Mutating a nanobody against a putative bacterial nucleotidyltransferase

The target was a putative nucleotidyltransferase from bacteria, possibly one domain of a larger protein. Its site combined an acidic loop, nearby strands and a partly helical stretch of arginines and hydrophobic residues.

Target sequence: MKASEALDLHREEIRRIILANKAENPRVFGSVATGLDDEDSDLDILLDPTDGMDLFDLNGLANDLEELLHVSVDVITERSIRPRFRDSILSSTRPL

Starting nanobody: QVQLVESGGGLVQAGDSLTLSCAASGRSVKRYNMGWFRQHPGKEREFVASISKLFGSIYYADSVKGRFTISRDDVKNMVYLQMNSLKPEDTAVYYCAADGSLFGSDDAGEYDYWGQGTQVTVSS

Predicted starting complex, target first:
């Protein structure tokens, strides 16, 4: 199953999990956001942390979503974006 | 785990063109940031070009910009480096490399998988 298909199938549950885990404003980026994903593509999620979210929280959230979706999931914040990718990522996001 | 094999190196004259190929096996090249690096005699490996898994973004070292072109063929599972207007200072062993992290890099230390290298010699 492609990441875009897993997203469409589970969109409301994904939002609920994210909001329950110290994060808000989830957006997709990468190949799913551009419509170019395939069976090997990750689901790439950009979100805003709340309430002192740390790396353990972020990694735990990514793992929970991978268990739900059975696709590889990357979860990042704006602070973790490497400068050379910042404009490309931020201009390509779509709301989750 | 991906295995990488470079080919296409050789002896050429200044001004010539040459295409290097990197055949990947075990995993699709689409899952990796793919890079070309080169090593001049007595020097550390230096970045030449990369194509990121994120957006297929392409980056070049300043010394090769406008002369070299990196490309990827996902069907054949190949990465190429087209080298035009070759100069004697392009003489080096060229390496194909792969990195599975989300973001690509110019830093050889971030790449986990490497080919054996192919020698390019540009005579004046």
């Amino acid at each position: 199953m492609k990441a875009s298909e897993a997203l469409d199938l589970h969109r409301e549950e994904i939002r609920r999990i994210i909001l329950a885990n110290k994060a808000e404003n989830p957006r997709v980026f990468g190949s799913v956001a551009t419509g170019l994903d395939d069976e090997d593509s990750d689901l790439d999620i950009l979100l805003d942390p709340t309430d002192g979210m740390d790396l353990f929280d972020l990694n735990g959230l990514a793992n929970d979503l991978e268990e739900l979706l059975h696709v590889s999931v990357d979860v990042i914040t704006e602070r973790s974006i490497r400068p050379r990718f910042r404009d490309s990522i931020l201009s390509s996001t779509r709301p989750l | 785990q991906v295995q990488l094999v470079e080919s296409g190196g050789g002896l050429v004259q200044a001004g010539d063109s040459l295409t290097l190929s990197c055949a990947a096996s075990g995993r699709s090249v689409k899952r990796y940031n793919m890079g070309w690096f080169r090593q001049h005699p007595g020097k550390e490996r230096e970045f030449v070009a990369s194509i990121s898994k994120l957006f297929g973004s392409i980056y070049y070292a300043d010394s090769v910009k406008g002369r070299f072109t990196i490309s990827r063929d996902d069907v054949k599972n190949m990465v190429y480096l087209q080298m035009n207007s070759l100069k004697p200072e392009d003489t080096a062993v060229y390496y194909c490399a792969a990195d599975g992290s989300l973001f690509g890099s110019d830093d050889a230390g971030e790449y986990d998988y490497w080919g054996q290298g192919t020698q390019v010699t540009v005579s004046s």

All structures and outcomes here were computed, not measured. Numbering runs sequentially along each chain and follows no antibody scheme. Each design was made by mutating the baseline, meaning the best binder so far, within its binding loops CDR1, CDR2 and CDR3.

Design 1 put leucine in place of Ser52, threonine in place of Ile58 and glutamate in place of Asp106, which pushed predicted binding downward. Ser52 had rested against target Phe85, Asp106 had paired with target Arg84, and Ile58 had no steady partner. Leucine may have crowded the phenyl ring, but the complex was too uncertain to tell.

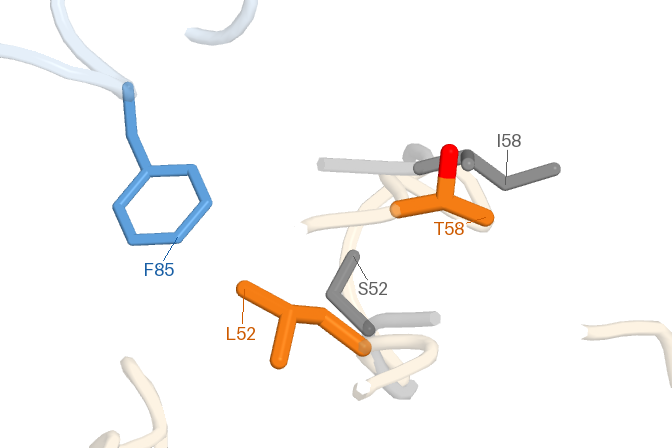
Leucine in place of Ser52 and threonine in place of Ile58, with old side chains gray, new ones orange and target Phe85 blue. These views use one predicted model apiece and draw its polar contacts as dashes; a bond that most other predictions lack is treated as absent in the text.

In design 2, methionine in place of Leu54, lysine in place of Tyr59 and asparagine in place of Glu110 were predicted to be detrimental relative to the baseline. Leu54 had touched target Phe29 and Ile89. No reliable pose emerged, though lysine might repel target Arg84, where Tyr59 had packed, and neutral asparagine could not keep the salt bridge to target Arg82.

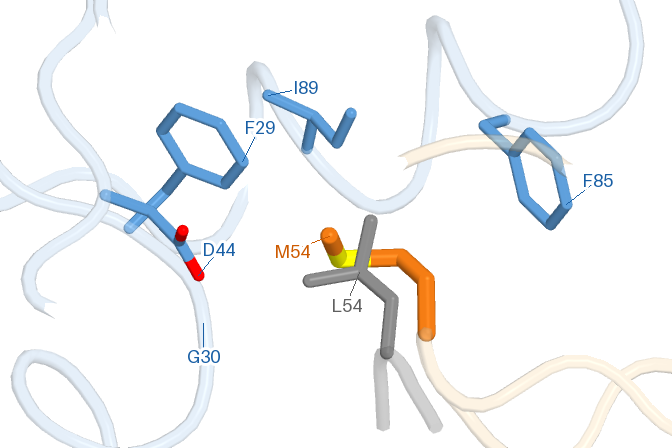
Methionine in place of Leu54, with target Phe29, Phe85 and Ile89.

The note on design 3, arginine in place of Lys30 and valine in place of Glu110: it seemed to hurt modelled binding. The old residues had formed salt bridges with target Asp38 and Arg82, respectively. Arginine preserved the charge and valine did not, a possible cost that the uncertain structure could not confirm.

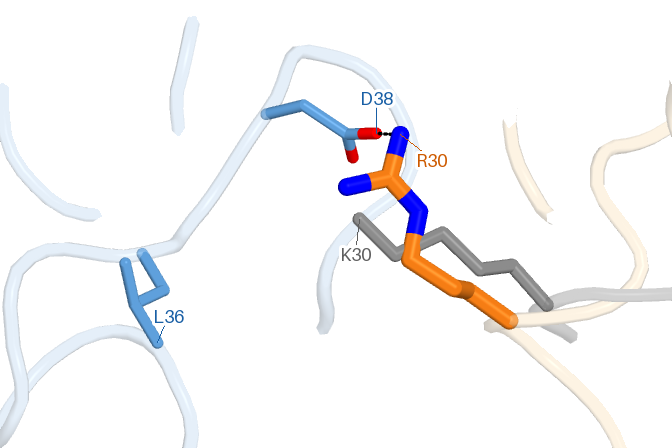
Arginine in place of Lys30, with target Leu36 and Asp38.

Design 4, with isoleucine in place of Val29 and glycine in place of Ser101, drove predicted binding sharply downward. Neither old residue had steadily touched the target, and the variant could not be placed reliably, so contacts did not explain the result.

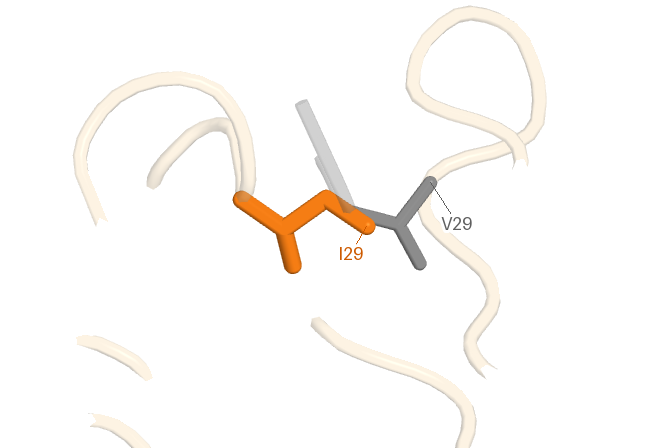
Isoleucine in place of Val29, with no target residue close enough to draw.

In design 5, proline in place of Ser52, alanine in place of Ser57 and threonine in place of Ser101 were expected to be highly detrimental to binding. Of these serines, only Ser52 had a steady partner, target Phe85. Proline might have distorted CDR2, but the new arrangement was unresolved.

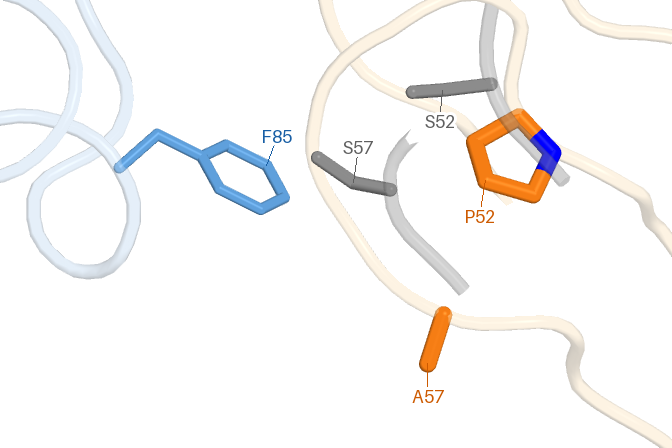
Proline in place of Ser52 and alanine in place of Ser57, with target Phe85.

Design 6 carried arginine in place of Ser52, tyrosine in place of Phe55 and lysine in place of Leu102, and seemed to hurt predicted binding badly. Ser52 had met target Phe85, Phe55 had covered target Gly30, Ser88, Ile89 and Ser92, and Leu102 had touched target Asp74. The pose was unreliable; perhaps this largely nonpolar surface accommodated the added charges and hydroxyl poorly.

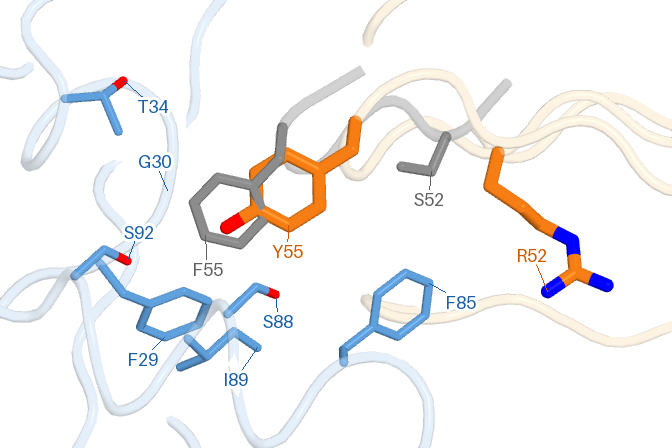
Tyrosine in place of Phe55 and arginine in place of Ser52, with target Phe85, Ser88, Ile89 and Ser92.

In design 7, leucine in place of Arg31 and methionine in place of Leu102 sent computed binding far downward. Arg31 had held target Asp40 by a salt bridge and a hydrogen bond to its backbone, neither of which a leucine side chain can make. Without a dependable structure, the fate of the old Leu102 contact with target Asp74 was unknown.

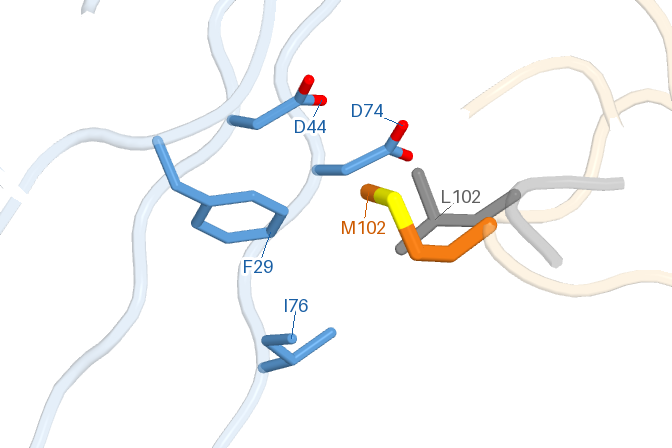
Methionine in place of Leu102, with target Phe29, Asp74 and Ile76.

In design 8, serine in place of Arg31, tryptophan in place of Phe103 and aspartate in place of Gly104 were predicted to benefit binding. Ser31 gave up the salt bridge to target Asp40 but kept the hydrogen bond to its backbone. The larger Trp103 retained target Ile81, Arg82, Phe85 and Ile89 and also reached Ile76. Asp104 traded a backbone hydrogen bond to target Arg82 for a salt bridge with target Arg84 and packing against Phe85.

Elsewhere, binder Arg27 paired with target Asp40 and binder Ser28 bonded to target Asp38, while binder Ser52 and Phe55 lost some packing. The broader ring and new charge pairs plausibly outweighed the losses, though no mutation was isolated. This became the baseline.

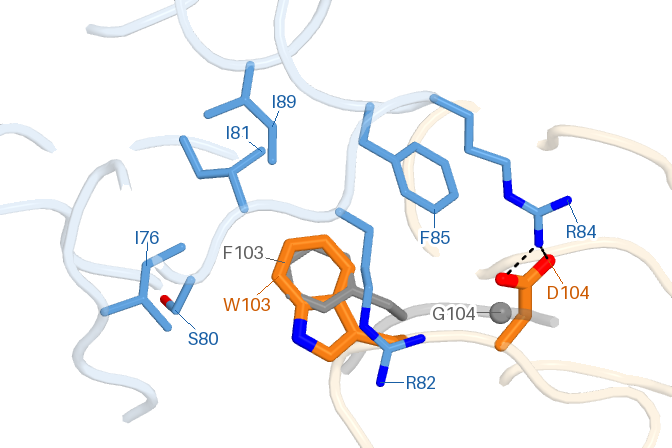
Tryptophan in place of Phe103 and aspartate in place of Gly104, with target Ile76, Arg82, Arg84 and Phe85.

The note on design 9, proline in place of Ser28 and phenylalanine in place of Trp103: it seemed to hurt predicted binding. Proline, lacking a hydroxyl and an amide hydrogen, lost the hydrogen bonds to target Asp38 and Asp40. The smaller ring no longer reached target Ile76, and binder Arg27 let go of target Asp40.

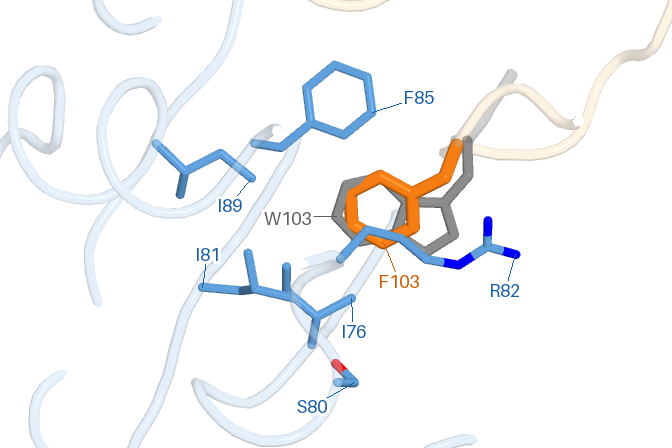
Phenylalanine in place of Trp103, with target Ile76, Ile81, Arg82 and Phe85.

Design 10 put aspartate in place of Ser31, valine in place of Leu102 and asparagine in place of Asp104, pushing modelled binding steeply downward. No trustworthy pose resulted. Possibly Asp31 repelled target Asp40, valine fell short of leucine's partners (target Phe29, Asp74 and Ile76), and asparagine missed the charge pairing with target Arg84.

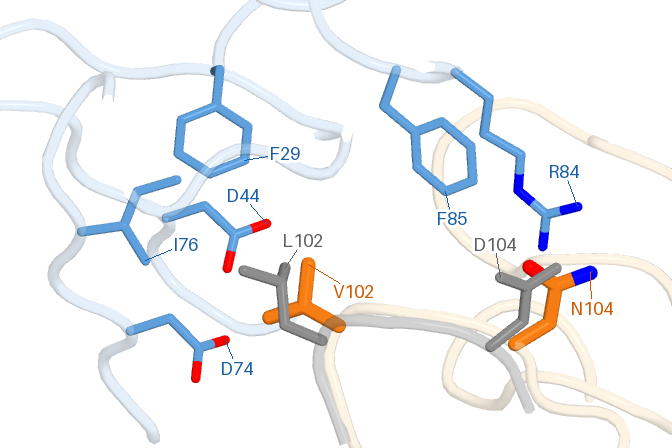
Valine in place of Leu102 and asparagine in place of Asp104, laid onto the baseline pose, with target Phe29, Ile76 and Arg84.

In design 11, aspartate in place of Ser31, tryptophan in place of Lys53 and proline in place of Gly100 were predicted to be very detrimental. Ser31 had bonded to target Asp40, and Lys53 had formed a salt bridge with target Asp42, which Gly100 only grazed. The new geometry was uncertain, but adding an acid and removing a base probably suited the acidic loop poorly.

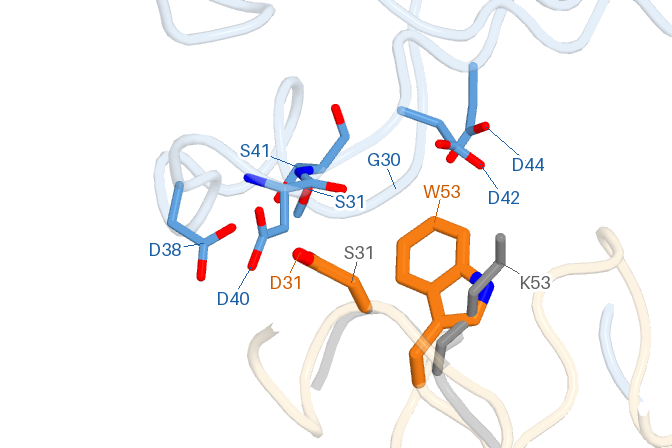
Aspartate in place of Ser31 and tryptophan in place of Lys53, laid onto the baseline pose, with target Asp38, Asp40 and Asp42.

Design 12, with aspartate in place of Ser28, proline in place of Ser31 and asparagine in place of Ser57, seemed to hurt computed binding severely. Ser28 and Ser31 had hydrogen-bonded to the target's acidic loop, and Ser57 had leaned on target Phe85. Aspartate and proline would be poor substitutes as hydrogen-bond donors, although no credible pose was available to check this.

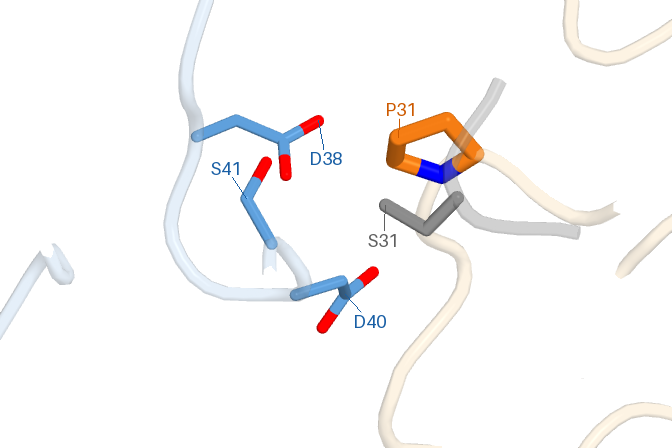
Proline in place of Ser31, laid onto the baseline pose, with target Asp38, Asp40 and Ser41.

In design 13, threonine in place of Ser57 and phenylalanine in place of Trp103 moved predicted binding downward. Thr57 only brushed target Phe85, and binder Phe55 lost contact with that ring. Phe103 again missed target Ile76, consistent with a preference for tryptophan over phenylalanine, though neither reversion came alone.

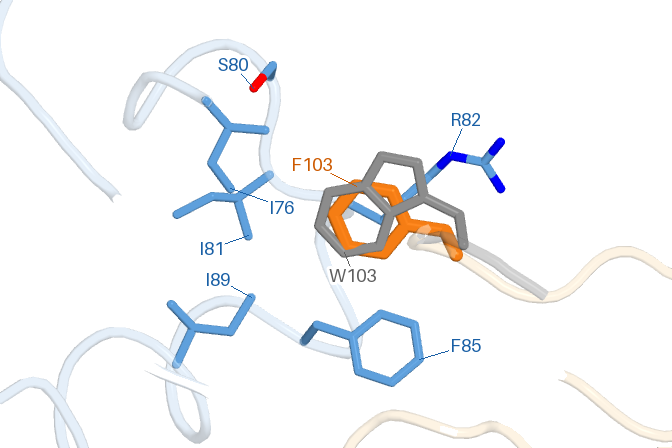
Phenylalanine in place of Trp103, with target Ile76, Phe85 and Ile89.

In design 14, isoleucine in place of Ser31, isoleucine in place of Leu54 and leucine in place of Tyr59 were expected to be strongly detrimental to binding. Ile31 still touched target Asp40, but neither it nor binder Ser28 hydrogen-bonded there any longer. Ile54, branched nearer the backbone, kept target Phe85 and lost Phe29. Leu59, like the tyrosine, hardly met target Arg84.

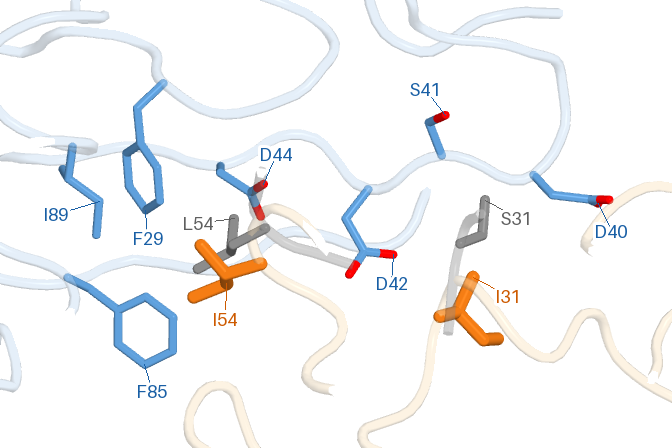
Isoleucine in place of both Leu54 and Ser31, with target Phe29, Asp40 and Phe85.

The note on design 15, isoleucine in place of Leu102 and glutamate in place of Asp104: it seemed to hurt predicted binding greatly. Leu102 had fitted against target Phe29, Asp74 and Ile76, and Asp104 against target Arg84 and Phe85. Both mutations conserved chemistry, suggesting that shape or length mattered, but the new contacts could not be established.

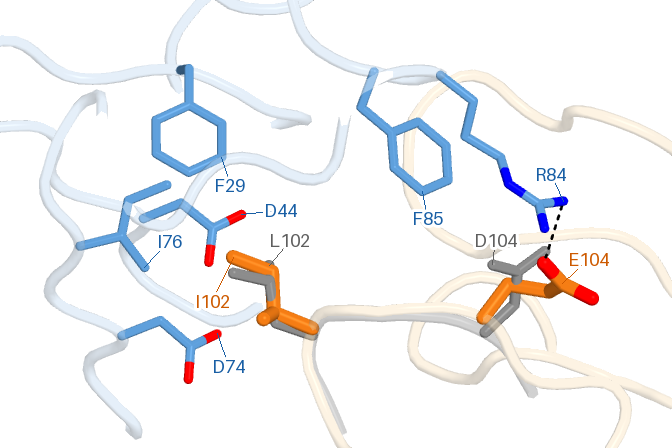
Isoleucine in place of Leu102 and glutamate in place of Asp104, with target Phe29, Ile76 and Arg84.

Design 16 put asparagine in place of Ser28, tyrosine in place of Ser31 and leucine in place of Lys53, driving modelled binding far downward. Asn28 lost serine's hold on target Asp38 and Asp40, and Leu53 lost the salt bridge to target Asp42. Tyr31 left target Asp40 for Leu36 and Asp38, perhaps displacing binder Lys30, which lost its contacts there.

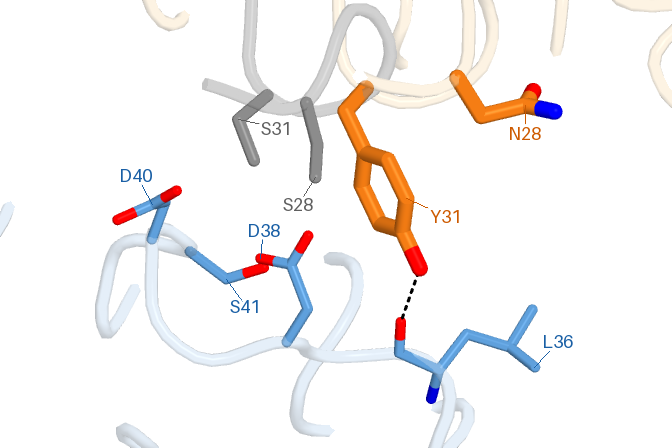
Tyrosine in place of Ser31 and asparagine in place of Ser28, with target Leu36, Asp38 and Asp40.

In design 17, tyrosine in place of Arg27, glutamine in place of Tyr59 and tyrosine in place of Trp103 were predicted to be beneficial relative to the baseline. Tyr103 gave up the target's isoleucines but stayed against target Arg82 and Phe85, adding a hydrogen bond to that arginine's backbone. Gln59 settled against target Arg84, while Tyr27 lost the salt bridge to target Asp40 and only skimmed it.

Binder Ser31 gained hydrogen bonds to target Asp38 and Ser41, and binder Lys30 lost its salt bridge. Well-placed polar groups may have been worth more than broad hydrophobic coverage. All three mutations were carried forward.

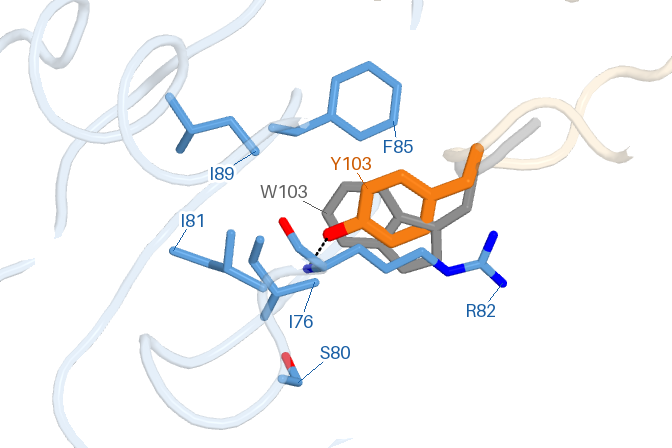
Tyrosine in place of Trp103, with target Ile76, Arg82 and Phe85.

Design 18, with glutamate in place of Tyr27, tryptophan in place of Ile58 and methionine in place of Leu102, seemed to hurt computed binding. Met102 kept leucine's partners, and Trp58 gained a backbone hydrogen bond to target Arg84. However, Glu27 brought negative charge near target Asp40, and binder Ser31 lost its bond to target Ser41. Repulsion was a plausible, unproven cause.

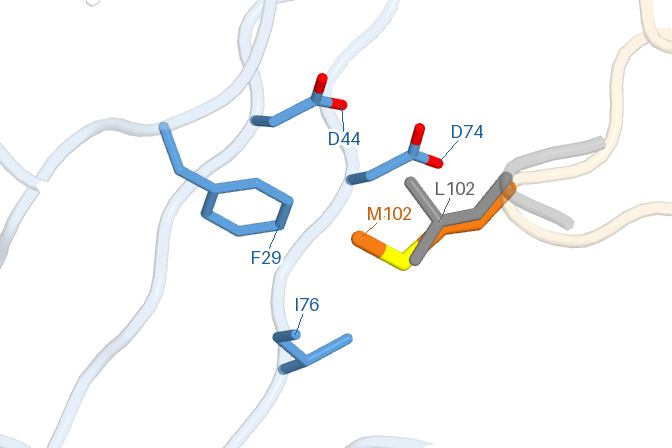
Methionine in place of Leu102, with target Phe29, Asp74 and Ile76.

In design 19, asparagine in place of Ser31 and phenylalanine in place of Ser57 pushed predicted binding upward. Asn31 kept the hydrogen bonds to target Asp38 and Ser41, shifting its packing from target Asp40 to Ser41. Phe57 exchanged serine's hydrogen bonding to target Arg84 for wider packing across target Arg84, Phe85 and Ser88. Binder Lys30 regained its salt bridge with target Asp38. These gains may have offset contacts lost by binder Ser28 and Leu102, and both mutations were kept.

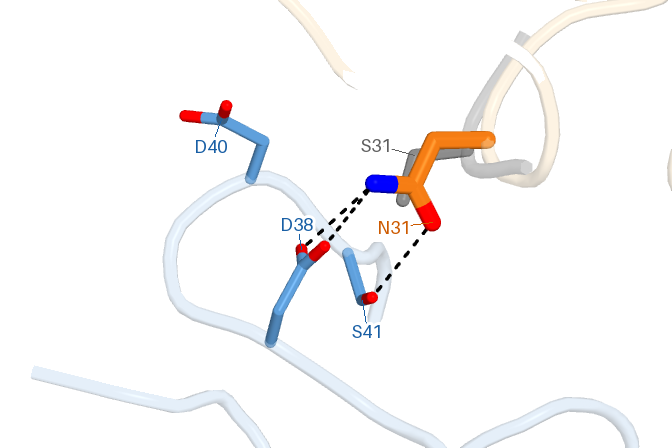
Asparagine in place of Ser31, with target Asp38, Asp40 and Ser41.

Design 19 was the best overall, with a confidently modelled interface and far better predicted binding than the start. It carried the new residues Tyr27, Asn31, Phe57, Gln59, Tyr103 and Asp104.

Final sequence: QVQLVESGGGLVQAGDSLTLSCAASGYSVKNYNMGWFRQHPGKEREFVASISKLFGFIQYADSVKGRFTISRDDVKNMVYLQMNSLKPEDTAVYYCAADGSLYDSDDAGEYDYWGQGTQVTVSS

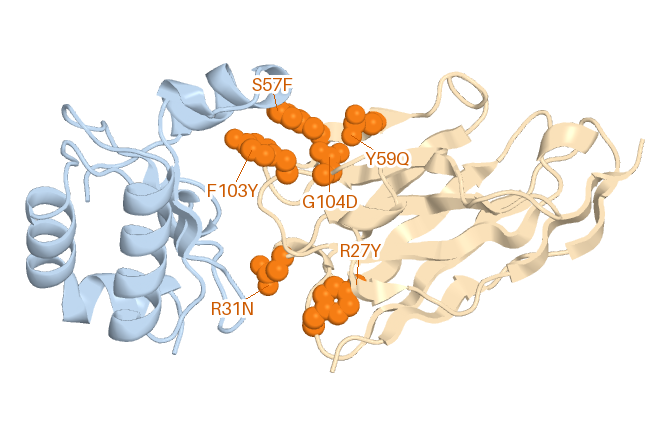
The whole final complex, with the target pale blue, the binder pale orange and side chains that differ from the start as orange spheres.

At the target's acidic loop, the predictions favored hydrogen-bond donors and positive charges. Binder Ser28, Lys30 and Asn31 gathered around target Asp38, and binder Lys53 paired with target Asp42. A small, neutral, polar side chain at binder position 31 featured in every improved design.

Around target Phe29, Ile76, Phe85 and Ile89, they favored a small Ser52, leucines at 54 and 102, and phenylalanines at 55 and 57 in the binder. The target's Arg82 and Arg84 were best met by a hydrogen-bonding aromatic at binder position 103, a short acid at 104 and glutamine at 59.

Because mutations always came in groups, these preferences remained inferences. On that footing, the predictions argued against acids or prolines facing the acidic loop, hydrophobic replacements at binder positions 31 and 53, bulk at 52, and isoleucine or valine in place of the interface leucines.